A cysteine lies beside a proline in a loop of the target, a DUF7878 domain-containing protein from Actinomycetes, with acidic and aromatic side chains nearby. A helical minibinder of 70 residues faces this site. All structures and outcomes below are computed by a structural model, so they are plausible predictions that no measurement has checked.

Target sequence: MRLEYREVNADDLVGSTVADYLVNIEAFFEVLDGGDTIYAEPCFPVTELARELFRWVSLEEEPTSDFYFSSLSFGEVGALTMSRELDGWVVSSIFTPEVKSSPRSWSELHSRIGEFIENVYRDVLRLGVSPDLIRS

Starting binder: SEKISYTEEELKELAKAIIREMVENGELVVIVLKQQIRKHARKMVVEAAYLFYLLMKEYYREAKAELEAQ

Folding the sequences together gives this model.
Amino acid sequence: MRLEYREVNADDLVGSTVADYLVNIEAFFEVLDGGDTIYAEPCFPVTELARELFRWVSLEEEPTSDFYFSSLSFGEVGALTMSRELDGWVVSSIFTPEVKSSPRSWSELHSRIGEFIENVYRDVLRLGVSPDLIRS
Amino acid sequence: SEKISYTEEELKELAKAIIREMVENGELVVIVLKQQIRKHARKMVVEAAYLFYLLMKEYYREAKAELEAQ
């Protein structure tokens, strides 16, 4: 299972508030599991996702609650979800209810989330925007 | 399986209608723009969704410029 993106950009960025950065830093985003695409969204708010994932992830413990992406620019909650099931953690989207990832250990999921957050942090910095909002 | 393929002309008419409604409702702001784009694009095949994003952004900029010129 992988959280991947490409073509990260701030082409629509006007203003310098936290909300401006959360809404207007976008990329082509994909959730991949082996050869399967679980979810794909062009122009996805990857910085906002990184911030919400950072807040959810415990440094010391496996989370006791599921993750549902709550975003300023989606009317629905759960464009990305991470749910604890009997066999492990499953990644899915409310927009593609017919597919979901195979169950994964928390250790694997936590590692993939960490990689995604670090990639977004670096790319936001490369765009000339302070990425510190991701960790606030 | 329920993704919709739109023609370019259908996407243009849809985008114009949405932007016009935003102007009429006094909601011509970027947060509402992104919400409207994502609301409609989720039902589209990827190619149509990309074109829809581009059209919505173009028509938004044009409408915003027209309001500011008044």
């Amino acid at each position: 299972m992988r959280l991947e993106y490409r073509e990260v950009n701030a082409d629509d960025l006007v203003g310098s508030t936290v909300a401006d950065y959360l809404v207007n830093i976008e990329a082509f985003f994909e959730v991949l599991d082996g050869g399967d695409t679980i979810y794909a969204e062009p122009c996805f708010p990857v910085t906002e996702l990184a911030r919400e994932l950072f807040r959810w992830v415990s440094l010391e413990e496996e989370p006791t609650s599921d993750f549902y992406f709550s975003s300023l620019s989606f009317g629905e909650v759960g464009a990305l979800t991470m749910s604890r099931e009997l066999d492990g953690w499953v990644v899915s989207s409310i927009f593609t209810p017919e597919v979901k990832s195979s169950p994964r250990s928390w250790s694997e999921l936590h590692s993939r989330i960490g990689e995604f957050i670090e990639n977004v942090y670096r790319d936001v910095l490369r765009l000339g925007v302070s990425p510190d909002l991701i960790r606030s | 399986s329920e993704k919709i393929s739109y023609t370019e002309e259908e996407l243009k008419e849809l985008a114009k209608a949405i932007i016009r409604e935003m102007v009429e409702n006094g909601e011509l702001v970027v947060i509402v723009l992104k919400q409207q784009i994502r609301k409609h694009a989720r039902k589209m095949v990827v190619e149509a969704a990309y074109l829809f994003y581009l059209l919505m952004k173009e028509y938004y900029r044009e409408a915003k410029a027209e309001l500011e010129a008044q």

Each variant is made from, and compared with, the best design so far, called the parent sequence. Substitutions are always in the binder.

## Variant 1

In the computational model, do Q35K, Y50R and Y53K together tighten or loosen the complex?

Result: They loosen the modelled complex, and the starting binder remains the parent.

In the parent, Q35 on helix 2 hydrogen-bonds to the backbone of target L72. On helix 3, Y50 and Y53 between them cover target F28, P42 and C43. The variant cannot be placed reliably. Flexible, charged side chains probably suit this largely nonpolar patch less well than rings, though no substitution is tested alone.

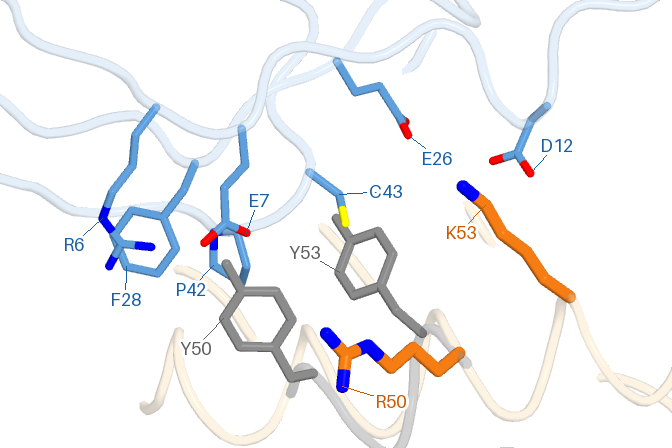
Y50R and Y53K laid onto the parent's pose near target F28, P42 and C43, with old side chains gray, new ones orange and target residues blue. In every panel, a dashed line is a polar contact in that particular model; the description keeps to bonds found in a majority of the models.

## Variant 2

Does predicted binding survive I31Y intact?

Result: Yes, and it is predicted to improve greatly. This variant becomes the parent sequence.

I31 on helix 2 only grazes target V23 and L72, and the tyrosine has no lasting contact, so its own interactions do not explain the gain. The binder shifts, however: its V30 meets target D12, and its K34 reaches target N24 and C43. Some contacts go, including the salt bridge from binder R38 to target E26. The benefit may come from this new seating.

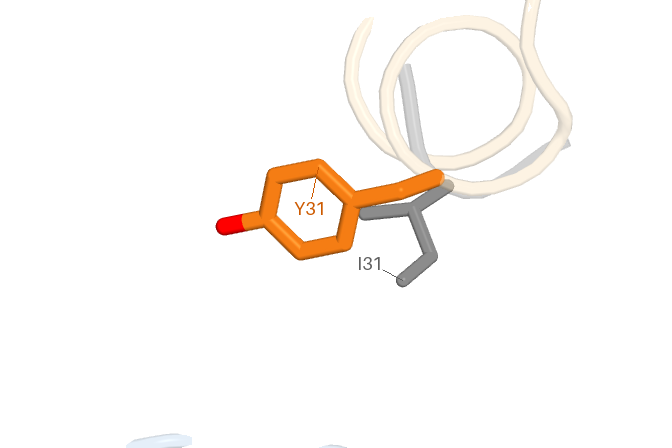
I31Y, with the earlier binder laid onto the variant's pose and no target residue close enough to draw.

## Variant 3

Does the R61N variant show enhanced predicted affinity over the parent sequence?

Result: No, predicted affinity is diminished, and R61 stays.

R61 on helix 3 forms a salt bridge with target D11. The shorter, neutral asparagine finds no steady partner, and binder K57 also loses its bridges to target D12 and E26. This acidic patch appears to favor a long, positive side chain.

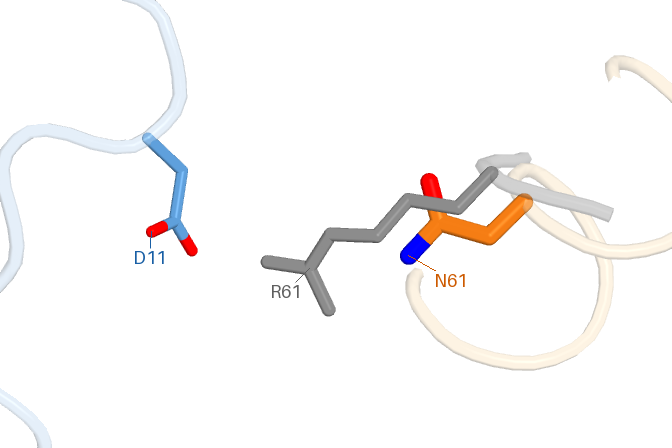
R61N beside target D11.

## Variant 4

If you tried K12E, K34R and K57R in the binder, what outcome would you anticipate?

Result: A large decline in predicted binding. The parent is kept.

Binder K12 on helix 1 has no regular contact with the target. K34 engages target N24, E26 and C43, while K57 pairs with target D12 and E26. Both arginines preserve the charge, yet the model finds no dependable pose, so contacts cannot tell us which substitution is responsible.

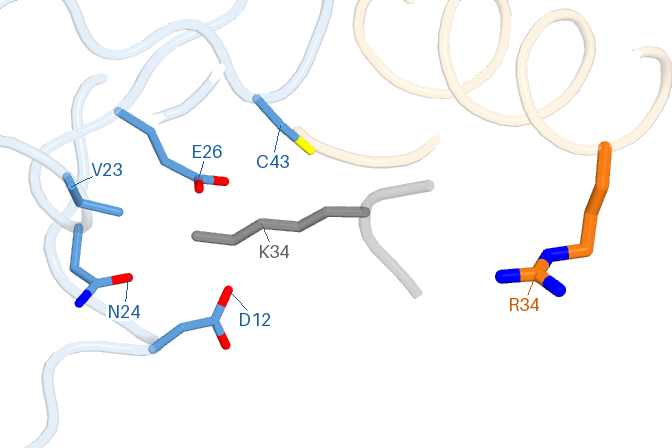
K34R laid onto the parent's pose among target D12, V23, N24, E26 and C43.

## Variant 5

Can you tell whether a variant with K34R, E47P and A48T loses or gains predicted affinity?

Result: It gains a great deal in the model. All three substitutions join I31Y in the parent sequence.

Like the lysine, R34 contacts target N24 and C43, but it trades a salt bridge with target E26 for one with D12 and adds a hydrogen bond to the backbone of target V23. Arginine's broad tip can serve several partners at once, which may help. Binder Y53 also gains contacts with target E7 and E26.

Positions 47 and 48 on helix 3 have no steady target contact before or after, but could alter the helix's shape. Since K34R also appears in variant 4, the credit belongs to the combination.

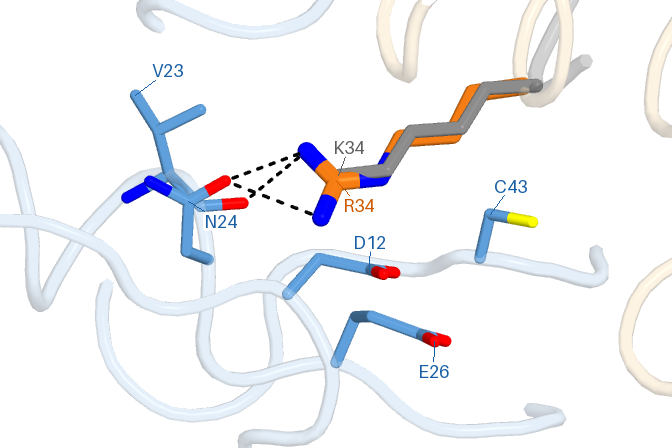
K34R among target D12, V23, N24, E26 and C43.

## Variant 6

Does I37F make this design a weaker binder in the model?

Result: Yes, it is predicted to be much weaker, and I37 stays.

I37 on helix 2 rests against target P42 and C43, whereas phenylalanine keeps only C43. The binder moves, separating its V30 from target D12 and its A41 from target P42. The ring is probably too bulky for this spot.

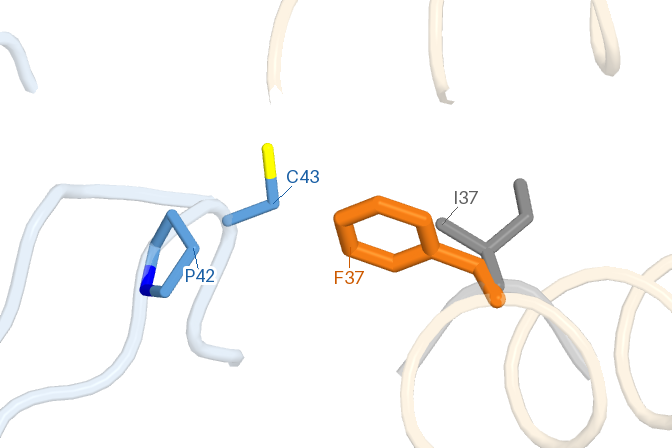
I37F near target P42 and C43, with the earlier binder laid onto the variant's pose.

## Variant 7

Does R38Y tighten or loosen the modelled complex?

Result: It loosens the modelled complex sharply and is set aside.

R38 on helix 2 lies against target E41 and F74 and hydrogen-bonds to the target backbone at C43 and S73. With tyrosine, the binder's placement becomes uncertain. A rigid ring with one hydroxyl presumably cannot reproduce those backbone bonds.

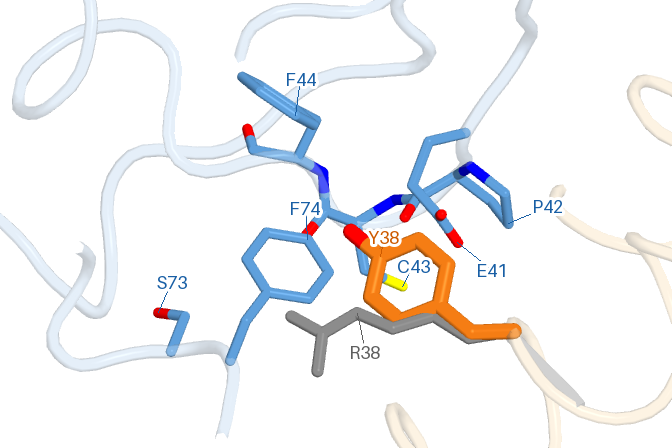
R38Y laid onto the parent's pose near target E41, C43, S73 and F74.

## Variant 8

Does modelled binding survive I37V intact?

Result: Yes, predicted binding is about the same. Without a clear gain, the parent keeps I37.

Valine is one carbon smaller and similarly branched, and it still touches target P42 and C43. Set beside the phenylalanine variant, this suggests that a compact nonpolar side chain is what fits.

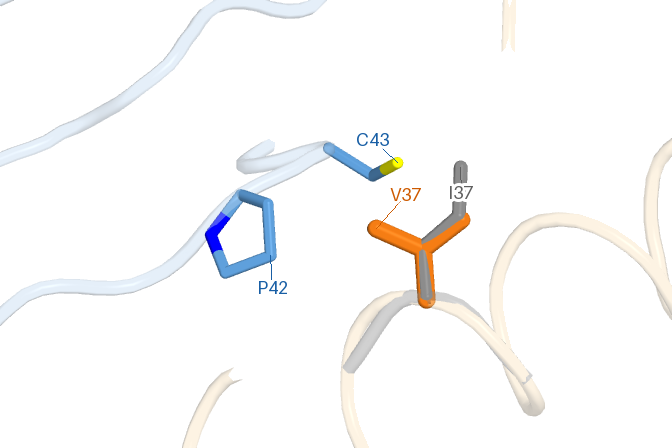
I37V beside target P42 and C43.

## Variant 9

Does the R38L variant show enhanced computed affinity over the parent sequence?

Result: No, computed affinity is greatly diminished, and R38 stays.

Leucine lies against target E41 and P42, but loses the contact with target F74 and the hydrogen bonds to the target backbone. Its side chain has no donor to offer. As with tyrosine, filling the space seems insufficient without arginine's reach and polar tip.

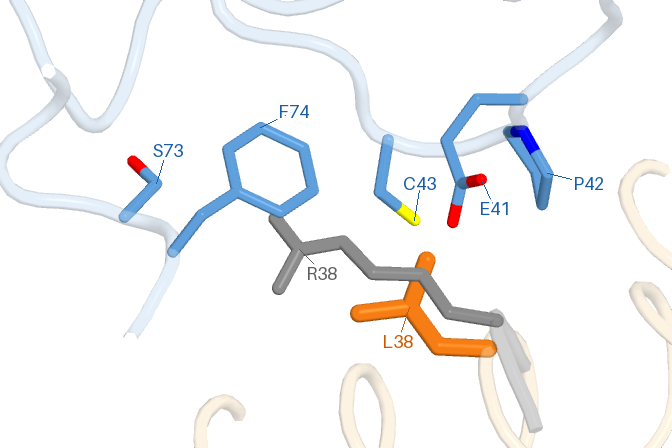
R38L among target E41, P42, C43, S73 and F74.

## Variant 10

What would you anticipate from R34M, I37M and Y50V together?

Result: A steep decline in predicted binding. None is carried forward.

The model cannot settle on a pose. Methionine cannot replace the polar bonds of binder R34, and at position 37 it changes the shape facing target P42 and C43. Valine lacks the ring that Y50 lays against target R6, E7 and F28, as well as its hydroxyl. Any of these changes could contribute.

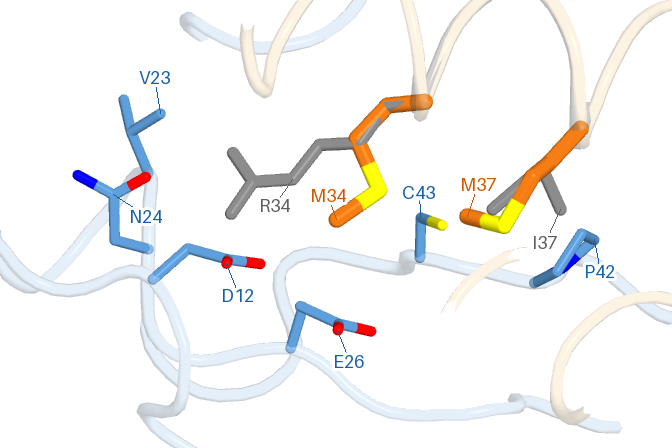
R34M and I37M laid onto the parent's pose near target D12, N24, P42 and C43.

## Variant 11

Would you say that a variant with R34N, R38N and Y60N loses or gains predicted affinity?

Result: It loses heavily in the model, so the parent stands.

No trustworthy pose emerges. Asparagine can form hydrogen bonds, but it is uncharged and probably too short to reach the partners of either arginine. Y60 on helix 3 only brushes target D12, making the lost arginines the likelier cause.

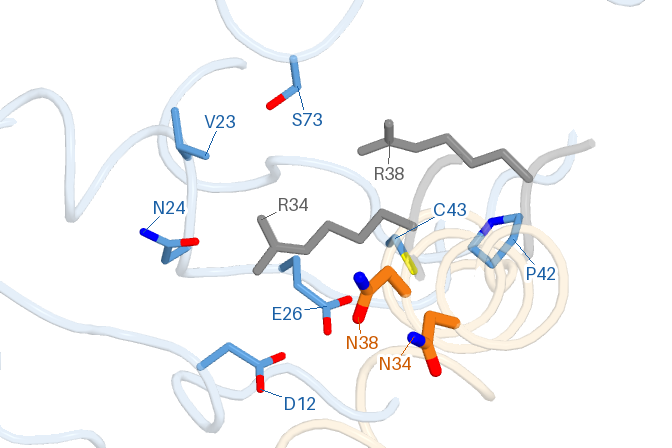
R34N and R38N laid onto the parent's pose near target D12, N24, C43 and S73.

## Variant 12

Do R34K, Y53W and R61K make this a weaker binder in the model?

Result: Yes, far weaker by prediction, and all three are dropped.

Tryptophan still covers target F28, P42 and C43, but lacks the tyrosine's hydrogen bonds to target N9 and E26. Binder K34 gives up the backbone bond to target V23, and K61 does not hold target D11. Each substitution looks conservative, yet each removes a polar contact, and the losses may add up.

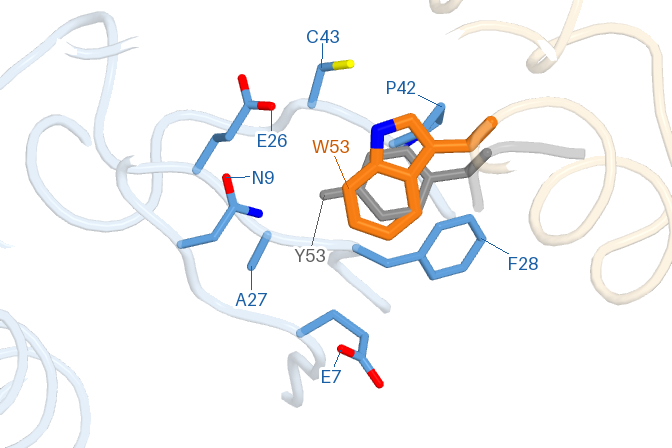
Y53W among target E7, N9, E26, F28, P42 and C43.

## Variant 13

In the model, does V30N tighten or loosen the complex?

Result: It loosens the predicted complex considerably, and V30 stays.

V30 on helix 2 sits against target D12. A polar neighbor might seem suited to aspartate, but the variant has no convincing placement. Asparagine may pack less well or, as a poor helix former, unsettle the helix.

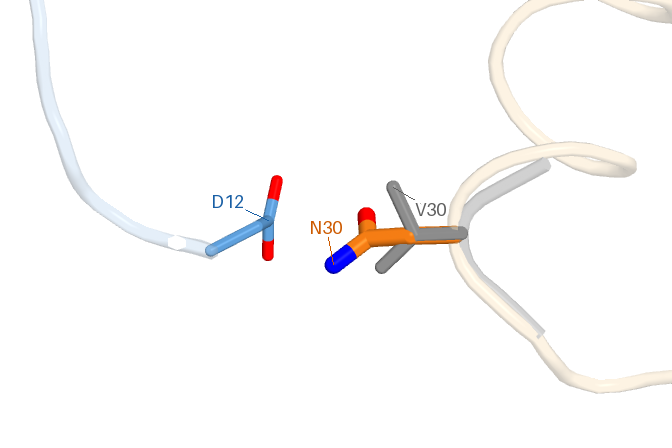
V30N laid onto the parent's pose beside target D12.

## Variant 14

Does predicted binding survive V30I, Y53H and K57R intact?

Result: No, it is predicted to weaken greatly. The parent is unchanged.

Isoleucine keeps the contact with target D12. Histidine, smaller than tyrosine, retains only target F28 and P42. Arginine at 57 still pairs with target D12 and E26 but loses the lysine's links to target N9 and D11. The thinner network along helix 3 is a likely cause.

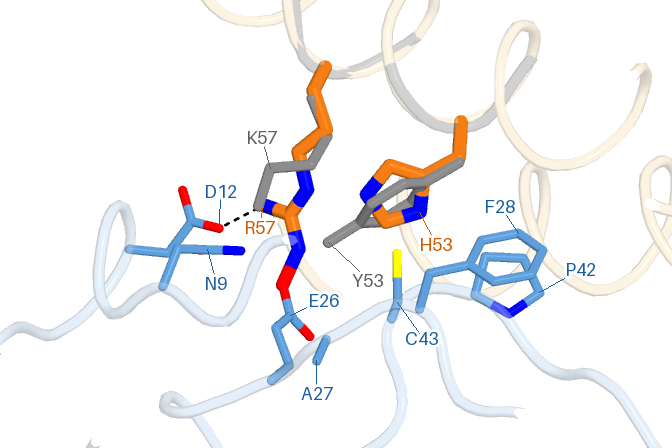
Y53H and K57R near target N9, D12, E26, F28 and P42.

## Variant 15

Does a variant with Y50R, K57I and R61E show enhanced predicted affinity?

Result: No, predicted affinity is severely diminished, and the variant is discarded.

Its pose is too uncertain to read contacts from. It removes a ring from beside target F28 and two positive charges from the patch of target D11, D12 and E26, where glutamate might also be repelled. Their separate effects are unknown.

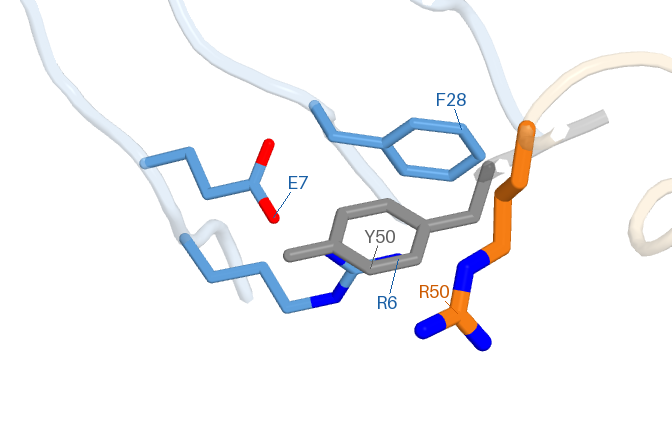
Y50R near target R6, E7 and F28.

## Variant 16

If you tried V30I, R34K and R61D, what would you expect for binding?

Result: A large predicted decline, leaving the parent in place.

Isoleucine again touches target D12. Binder K34 forms salt bridges with target D12 and E26 but misses the backbone of target V23, while D61 loses the pairing with target D11. Binder Y53, though unchanged, also lets go of target E7 and E26, so the cost may spread beyond the substituted positions.

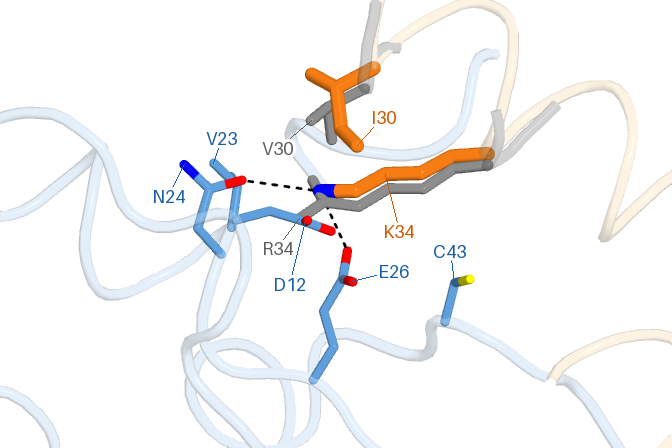
R34K and V30I among target D12, V23, N24, E26 and C43.

## Variant 17

Could you tell me whether a variant with R42K, L54Y and R61G loses or gains predicted affinity?

Result: It loses a great deal in the model and is not kept.

On helix 2, lysine preserves the contacts of R42 with target E41 and F95. On helix 3, L54 touches target E7, whereas tyrosine meets target F28 instead. Glycine gives up the bridge to target D11 and may destabilize the helix. That agrees with R61N, although the other substitutions may share the blame.

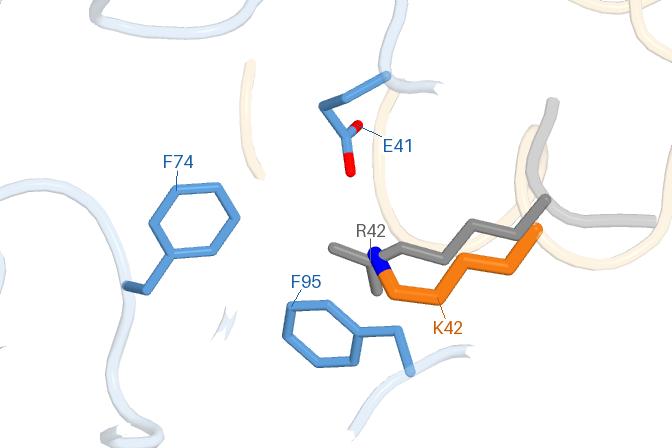
R42K near target E41, F74 and F95.

## What this target wants from a binder

The best design is variant 5, carrying I31Y, K34R, E47P and A48T. It is predicted to bind far better than the start, with a confidently modelled interface.

Final binder: SEKISYTEEELKELAKAIIREMVENGELVVYVLRQQIRKHARKMVVPTAYLFYLLMKEYYREAKAELEAQ

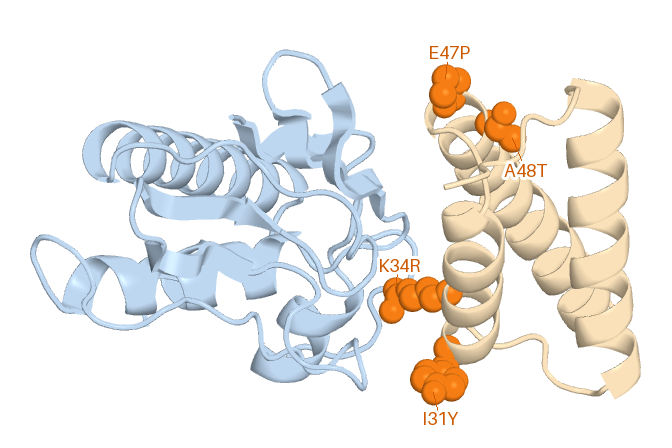
The final complex, with the target pale blue, the binder pale orange and side chains that differ from the start as orange spheres.

On helix 2, the predictions favor arginine at 38 to bond with the target backbone at C43 and S73, isoleucine or valine at 37 against target P42 and C43, and valine at 30 beside target D12. Tyrosine at 31 helps, apparently indirectly. Arginine at 34 links target D12, V23 and N24, though its support comes only from combined substitutions.

On helix 3, they favor tyrosines at 50 and 53 over target F28 and its neighbors, with lysine at 57 and arginine at 61 facing the acidic patch of target D11, D12 and E26. Of these positions, only 61 is tested alone.

The predictions argue against a bulky ring at 37, asparagine at 30, leucine or tyrosine at 38, and removing positive charge opposite the acidic patch. Even similar side chains deserve caution wherever the original makes specific hydrogen bonds or salt bridges.